Side-chain swaps in a minibinder for a Hymenobacter protein

The starting design is a 65-residue helical minibinder that lays its first helix across the strands of its target, a carboxypeptidase regulatory-like domain-containing protein from Hymenobacter sp. APR13. All structures and binding effects here are computed, not measured.

Target sequence: MLFSLLLLALTGCGKDEPRLTEVHGTVINKYTRQPVPNAVVGFARFYGGSWLGGSGRADSVSKTRTDAAGRYSVSFTGPTQGEYIARIEGPLYDPVLGYDGGYPVSYGVRNELHLEVTPLKTVTVNVNVSKGGKSDIRFQFMATDQGPWFNAGFIFIDTIRANQTLRFTRQVPVVPNRQYRFHQYIANRYLVPGTNTSQYRDESGVSIDRFVGYNDTTVINFN

Starting binder: SEFDYNFFKSIFKSPKEVERFIASFANKVRDPDDARILRALRKKLKDGKVSLEEAIRIAFDIYTR

Predicted starting complex, target first:
């Protein structure tokens, strides 16, 4: 189509002219149904990329915080191209999962958008473990309701000396009402003679599968 | 590293968990070629046309790149 040469006129008439986007609403605790004060609501624009599989880009365009009644209101402008989303940020609530996770925002209009957050639940993880020789150890946990792929955090990698007991406690925030695997892996570390390369022997993996309920107290013990 | 591979392998309690992981992983990778490889891998594993060790190794190599 020859519109390419006329794109000039449409472009000049504000085809790409920024318009005001307004967003207001509330943030609610998913489980208590109460408003969430001081929740951070971030707004991002995703753009670029191609139908041939090129990676897109993301810009933060605005950020706001809910008031004492859990209400927020924000306005911003930005390019017409791309997709705008809202997502919850912060250490006390589960962020919306994935880079494309979030709530769609309609460009250049007033949006009423009521958001729900999942509060994090603290799991107590006690470690009291030893290995007969020098060893490397890794702790990790993951949500398993969608496979071990989903990494939920708490990674600890260390070297344990012979006759050492590794003993500590960690408070681990997780998304509640999910099935988790808490995993400990230990292997004796053996230096290949004449090199800086390690070999590993006598490997041991221990998993504790646990449903972490919102209303439960959860304690994981590795020995 | 071999430590990382053995850690990954040690997560799975059964061949069924490996198959379930591969199926879920195939739906989450961004690279369509990787998704195709993982779907074919799941079928081969289910049909007994690839060893469990080989299936885990292929999944690990994709998972860590």
């Amino acid at each position: 189509m020859l519109f390419s040469l006329l794109l000039l006129a449409l472009t000049g008439c504000g085809k790409d002219e920024p318009r005001l986007t307004e967003v207001h609403g509330t943030v609610i605790n998913k489980y208590t149904r109460q408003p969430v004060p001081n929740a951070v609501v971030g707004f991002a624009r995703f753009y670029g990329g191609s139908w041939l599989g090129g990676s897109g880009r993301a810009d933060s365009v605005s950020k706001t915080r809910t008031d004492a009644a859990g209400r927020y209101s924000v306005s911003f402008t930005g390019p017409t191209q791309g997709e705008y989303i809202a997502r919850i940020e912060g250490p006390l609530y589960d962020p919306v999962l994935g880079y494309d996770g979030g709530y769609p925002v309609s460009y250049g209009v007033r949006n009423e958008l009521h958001l729900e957050v999942t509060p994090l639940k603290t799991v107590t993880v006690n470690v009291n473990v030893s290995k007969g020789g020098k060893s490397d150890i890794r702790f990790q946990f993951m949500a398993t309701d969608q496979g071990p792929w989903f990494n939920a955090g708490f990674i600890f990698i260390d070297t344990i000396r012979a006759n050492q007991t590794l003993r500590f406690t960690r408070q681990v925030p997780v998304v509640p009402n999910r099935q988790y695997r808490f995993h400990q892996y230990i292997a004796n570390r053996y230096l290949v003679p004449g090199t800086n390369t390690s070999q590993y022997r006598d490997e041991s993996g221990v998993s504790i599968d646990r449903f972490v309920g919102y209303n439960d107290t959860t304690v994981i013990n590795f020995n | 590293s071999e430590f990382d591979y053995n850690f990954f392998k040690s997560i799975f309690k059964s061949p069924k968990e490996v198959e379930r992981f591969i199926a879920s992983f195939a739906n989450k990778v961004r690279d369509p070629d990787d998704a195709r490889i993982l779907r074919a891998l799941r079928k081969k594993l289910k049909d007994g046309k690839v060893s469990l060790e080989e299936a885990i190794r292929i999944a690990f190599d994709i998972y860590t790149r």

On that helix, Phe3, Phe7 and Ile11 cover a target surface that includes Arg138, Met142, His183 and Tyr185, while Asn6 and Ser10 hydrogen bond to the target's Glu203 and His183. The binder's Asp4, Lys13 and Glu17 form salt bridges with the target's Arg138, Asp209 and Arg181, respectively. Each variant is built from, and compared with, the best design so far, called the incumbent.

How would Phe7Leu/Glu17Leu/Phe25Leu change the binder's engagement with the target? Prediction: it weakens engagement greatly. The binder can no longer be placed reliably. It gives up a ring lying against target Arg138, Gln140, His183 and Tyr185, plus the charge paired with Arg181, while Phe25 had no consistent contact. Either loss could matter, but this variant cannot separate them.

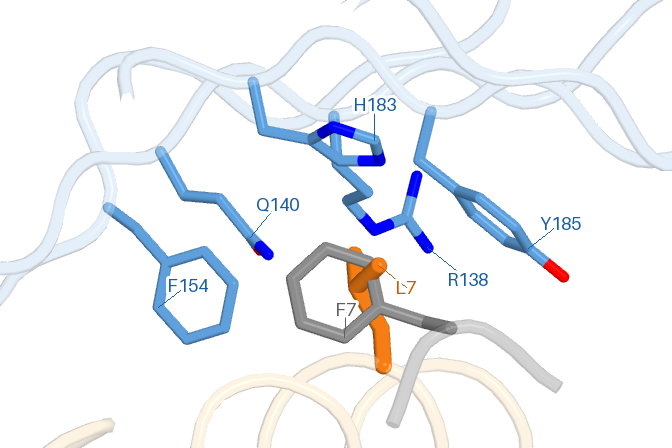
Phe7Leu, with the old side chain gray, the new one orange, and target Arg138, Gln140, Phe154, His183 and Tyr185 blue. Throughout, dashed lines are the polar contacts of just the one model drawn; a bond that most other predictions lack is treated as absent in the text.

Does Phe3Met/Phe7Met/Lys13His damage binding? Prediction: it does; binding suffers badly. No dependable binding position emerges. Flexible methionines may be poor substitutes for two flat rings against target Arg138 and Tyr185, and histidine, usually neutral, is unlikely to keep the salt bridge to Asp209.

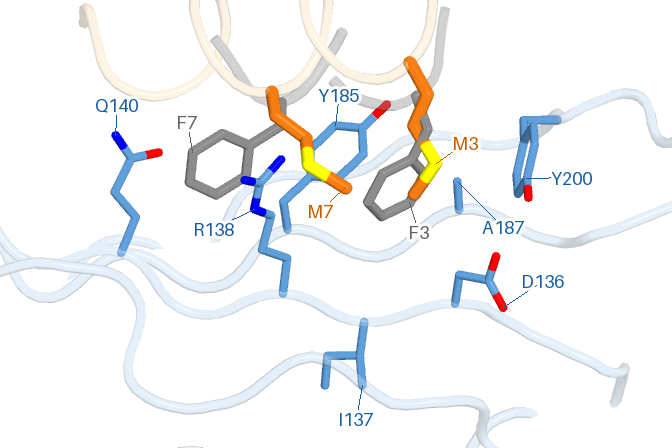
Phe3Met/Phe7Met beside target Asp136, Arg138, Gln140, Tyr185 and Tyr200.

If I introduce Pro15Asp, does binding go down? Prediction: no, it goes up. Neither residue at this second-helix position makes lasting contact, and the binder's Phe21 loses touch with target Trp149, so the contacts do not explain the gain. This variant becomes the incumbent.

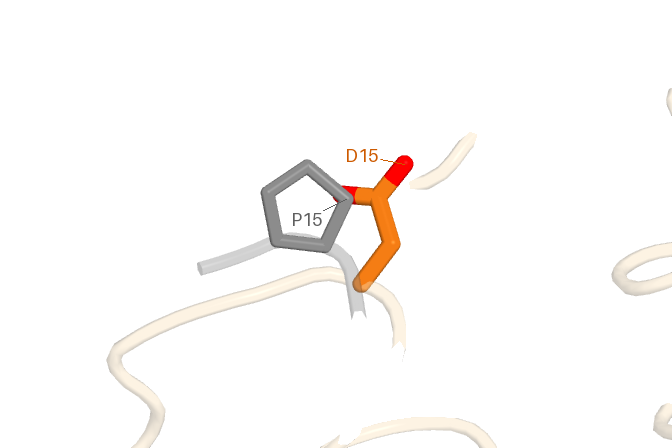
Pro15Asp, with no target residue near enough to draw.

True or false: with Asn6Arg/Lys13Arg/Lys28Glu, the binder no longer binds as well as the incumbent? Prediction: false; it binds better now. Arg6 turns a hydrogen bond with target Glu203 into a salt bridge and reaches Tyr200. Arg13, in the loop after the first helix, keeps the bridge to target Asp209 and adds a hydrogen bond to Ser207's backbone. Position 28 loses its contact with target Pro148. Arginine's reach plausibly suits these acidic partners, though no swap is tested alone. All three carry forward.

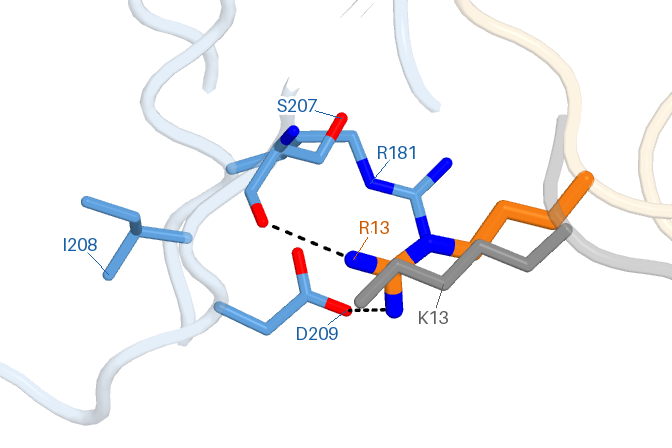
Lys13Arg beside target Arg181, Ser207, Ile208 and Asp209.

How would Asn27Phe change engagement? Prediction: it strengthens engagement. This second-helix position has no consistent target contact before or after, but the binder shifts. Its Phe3 trades target Ile137 for Ala187 and Glu203, its Phe7 trades His183 for Phe139, and its Arg6 leaves Tyr200. The benefit appears indirect, and the swap joins the incumbent.

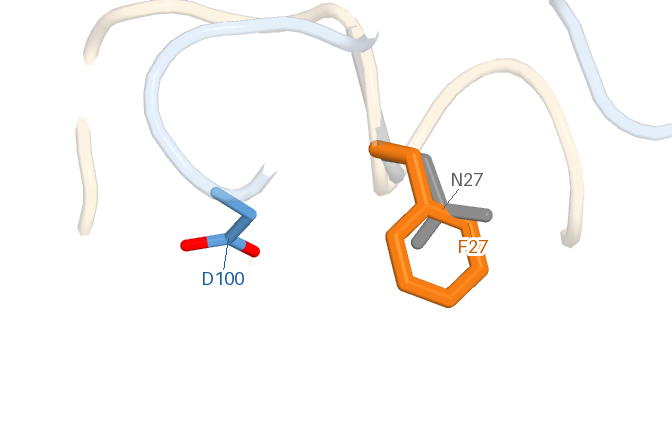
Asn27Phe near target Asp100, with the old binder overlaid on the new pose.

Does Ser24Ile harm binding? Prediction: it does; binding suffers severely. Ser24, on the second helix, nestles against a target loop and hydrogen bonds to the backbone of Trp149 and Phe150. Isoleucine meets Gly147 and Pro148 instead, and the binder moves, undoing the first-helix contact changes that came with Asn27Phe. The site seems to need a small hydrogen-bonding side chain, so serine stays.

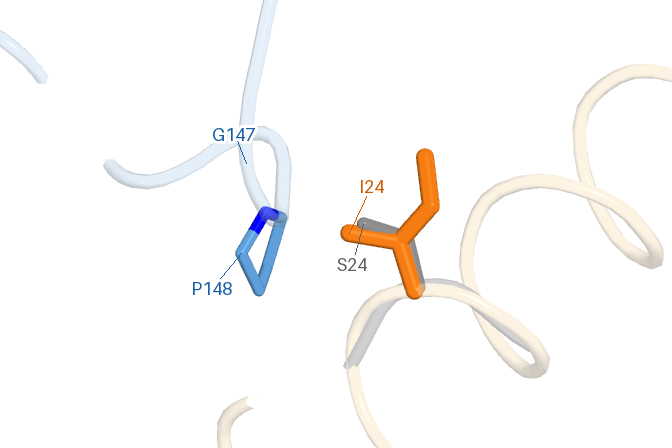
Ser24Ile beside target Gly147 and Pro148, with the old binder overlaid on the new pose.

If I introduce Phe21Gln, does binding fall? Prediction: yes, it drops. In the incumbent, this second-helix ring rests against target Phe150, whereas glutamine only grazes Met142. The binder's Phe25 and Tyr63 also lose Phe150, suggesting that Phe21 holds an aromatic cluster together.

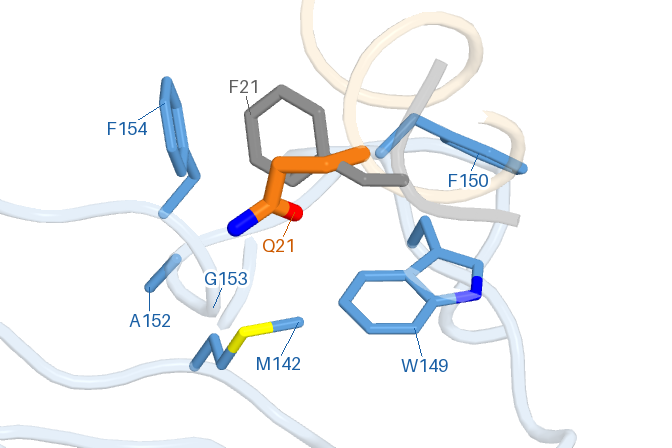
Phe21Gln among target Met142, Trp149, Phe150 and Phe154.

True or false: Arg20Asn/Phe25Leu/Ile58Val binds less well than the incumbent? Prediction: false; it binds about as well. Asn20 loses arginine's hydrogen bond to the backbone of target Asp145 and just brushes Gln146. Leu25 still meets target Phe150, and position 58, on the fourth helix, stays off the interface. With no clear gain, the incumbent stands.

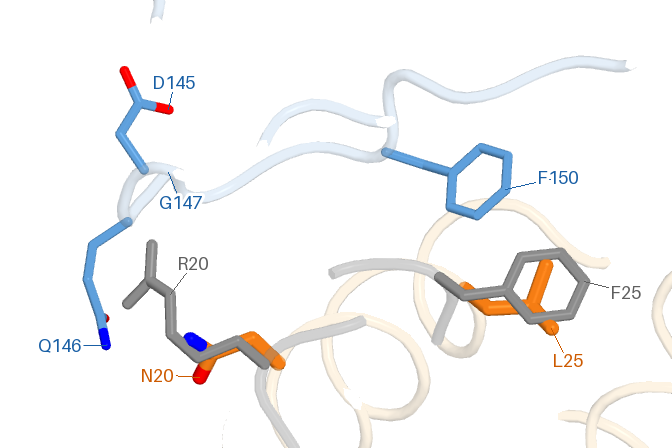
Arg20Asn/Phe25Leu beside target Asp145, Gln146, Gly147 and Phe150.

What would Ile11Leu/Phe27Glu/Glu28Gln do to engagement? Prediction: it weakens engagement. Leu11 keeps target Met142, His183 and a backbone hydrogen bond with Arg181, but loses Gln140 and Phe141. Position 28 moves from target Phe150 to Gly147 and Pro148, while position 27 still has no regular partner. The first-helix contacts slip back to their earlier arrangement. Leucine's different branching may fit less snugly, but removing Phe27 or Glu28 could also contribute.

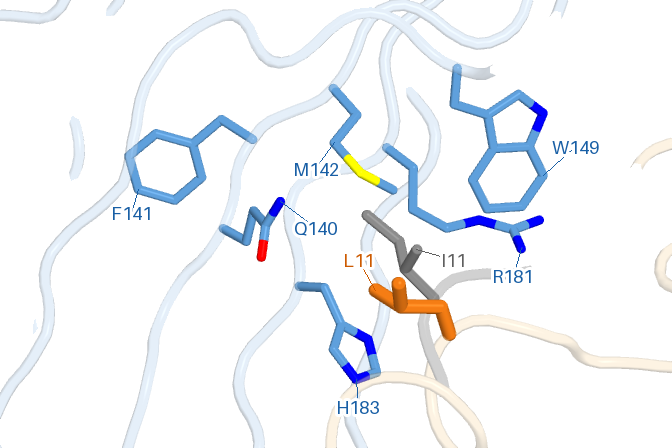
Ile11Leu among target Gln140, Phe141, Met142, Arg181 and His183.

Does Asp4Leu damage binding? Prediction: it does; binding suffers. Leucine still leans on target Arg138 from the first helix, but cannot form aspartate's salt bridge, and the helix again reverts to its earlier contacts. Opposite charge apparently serves better here than nonpolar contact.

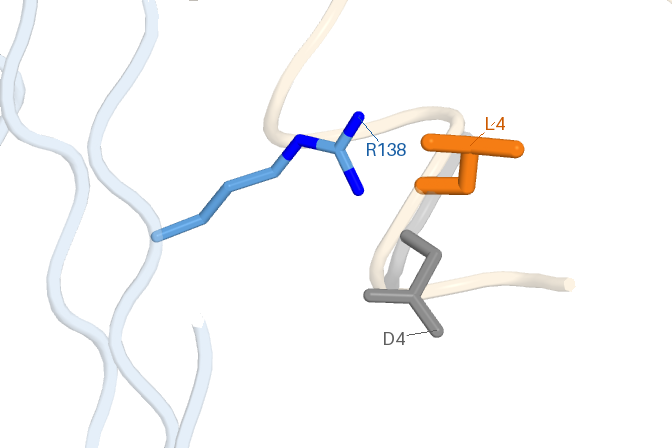
Asp4Leu beside target Arg138.

So if I introduce Glu17Arg, does binding go down? Prediction: yes, it drops sharply. The binder has no reliable placement on the target. Its second helix now carries a positive charge where a negative one paired with target Arg181, probably turning attraction into repulsion.

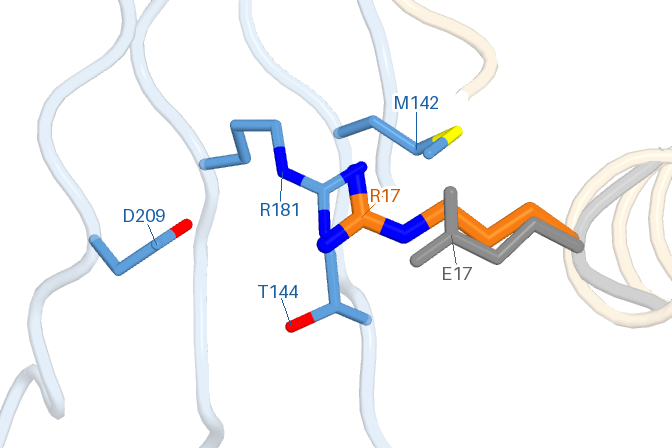
Glu17Arg near target Met142, Thr144, Arg181 and Asp209, with the variant overlaid on the earlier design's pose.

True or false: with Arg36Lys, binding falls short of the incumbent's? Prediction: false; it is about the same. Arg36, on the third helix, hydrogen bonds to the backbone of target Gly53, while lysine merely skims Ser55. That loop contact looks dispensable, at least with the charge preserved. The incumbent is unchanged.

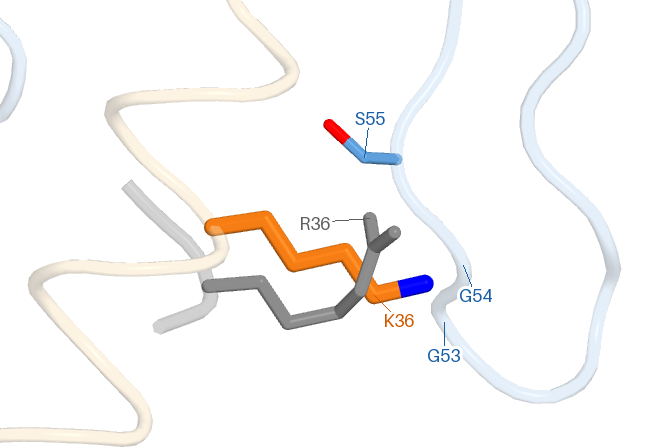
Arg36Lys beside target Gly53, Gly54 and Ser55.

How would Phe3Arg/Phe21Asp/Glu28Arg change engagement? Prediction: it weakens engagement drastically. No trustworthy bound arrangement remains. Charges replace Phe3's ring against target Tyr185 and Tyr200 and Phe21's ring against Phe150, while position 28, also beside Phe150, reverses its charge. Lost aromatic packing is a likely cause, though the blame cannot be divided.

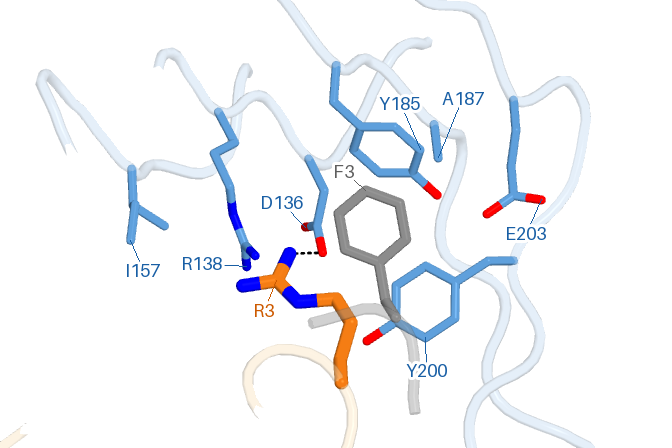
Phe3Arg among target Asp136, Arg138, Tyr185, Ala187, Tyr200 and Glu203.

Does Glu17Ala hurt binding? Prediction: it does; binding suffers greatly. Alanine cannot bridge to target Arg181, and the binder shifts, with its Phe3, Arg6 and Ile11 losing packing against Glu203, Tyr185 and Phe141, respectively. Since removing the acid is so costly even without reversing the charge, the salt bridge itself appears to be an anchor.

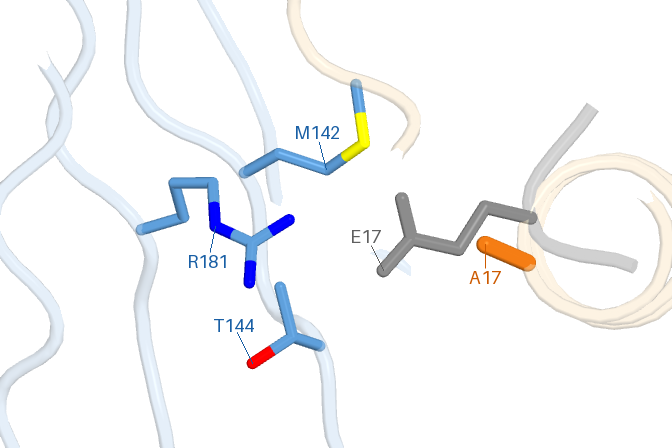
Glu17Ala near target Met142, Thr144 and Arg181.

If I introduce Phe7Thr, does binding decline? Prediction: yes, it drops steeply. Threonine keeps target Arg138, Gln140 and Tyr185 but no longer reaches Phe139 or Phe154. The binder's Thr64 also loses Phe154, and its Phe3 loses Glu203. A large ring seems necessary to span this site, consistent with the poor showing of the variants containing Leu7 or Met7.

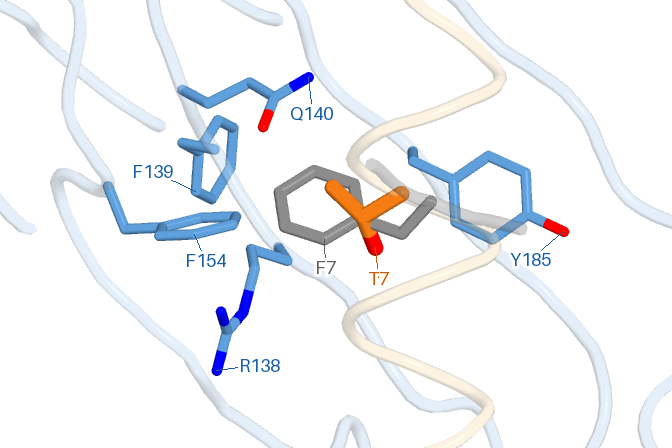
Phe7Thr among target Arg138, Phe139, Gln140, Phe154 and Tyr185.

True or false: with Arg20Glu, the binder no longer matches the incumbent? Prediction: true, it binds less well. Glutamate loses the contacts with target Asp145 and Gln146, and the first helix returns to its earlier contacts. The Asn20 variant lost the same hydrogen bond without an overall penalty, so the trouble may be negative charge near Asp145.

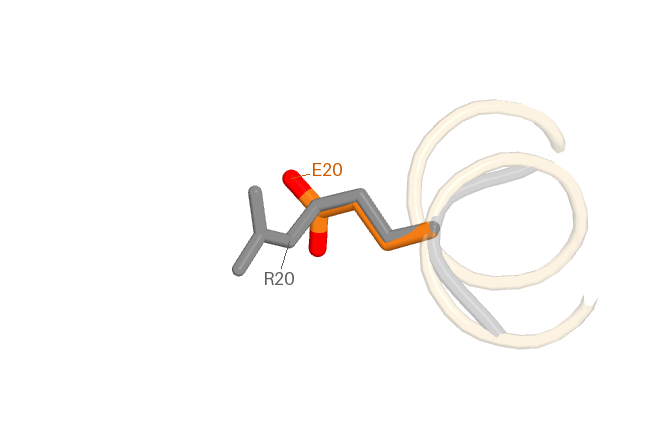
Arg20Glu, with the old binder overlaid on the new pose and no target residue near enough to draw.

How would Phe25Tyr change engagement? Prediction: it leaves engagement essentially unchanged. Tyrosine lies against target Phe150, as phenylalanine and leucine do, suggesting that this second-helix position accepts various bulky side chains. The swap is not kept.

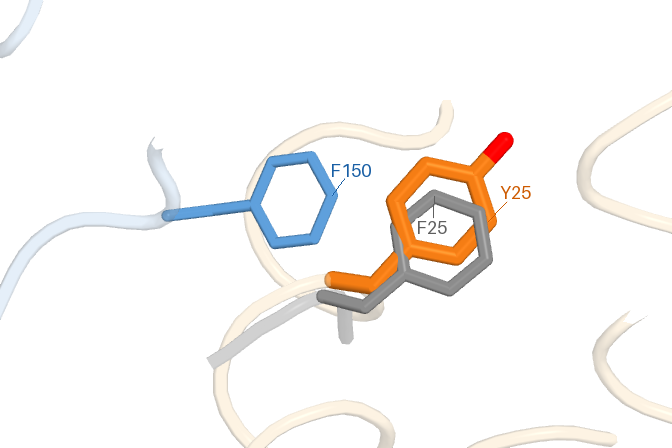
Phe25Tyr beside target Phe150.

The best design overall carries Asn6Arg/Lys13Arg/Pro15Asp/Asn27Phe/Lys28Glu. It is predicted to bind far better than the start, with a confidently modelled interface.

Final binder: SEFDYRFFKSIFRSDKEVERFIASFAFEVRDPDDARILRALRKKLKDGKVSLEEAIRIAFDIYTR

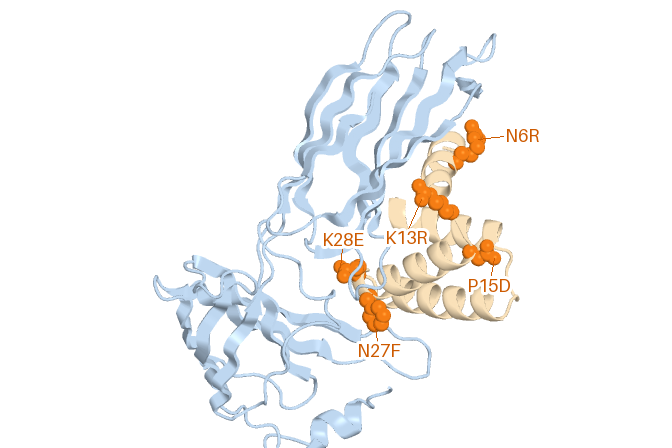
The final complex, with the target pale blue, the binder pale orange and the side chains that differ from the start as orange spheres.

For this target, the predictions favor a first helix that lays aromatic rings at positions 3 and 7, along with Ile11, across the strands; only position 7 is tested alone. They favor acids at binder positions 4 and especially 17, facing target Arg138 and Arg181. Around target Phe150, they prefer an aromatic residue at 21 and a small hydrogen-bonding one at 24, with more latitude at 25.

They also favor arginines at 6 and 13, facing target Glu203 and Asp209, as a package with Glu28, while the binder's Asp15 and Phe27 help without lasting target contact. By the same predictions, the swaps to avoid are those that remove either anchoring acid, trade the central rings for small or polar groups, put hydrophobic bulk at 24, or place a negative charge at 20.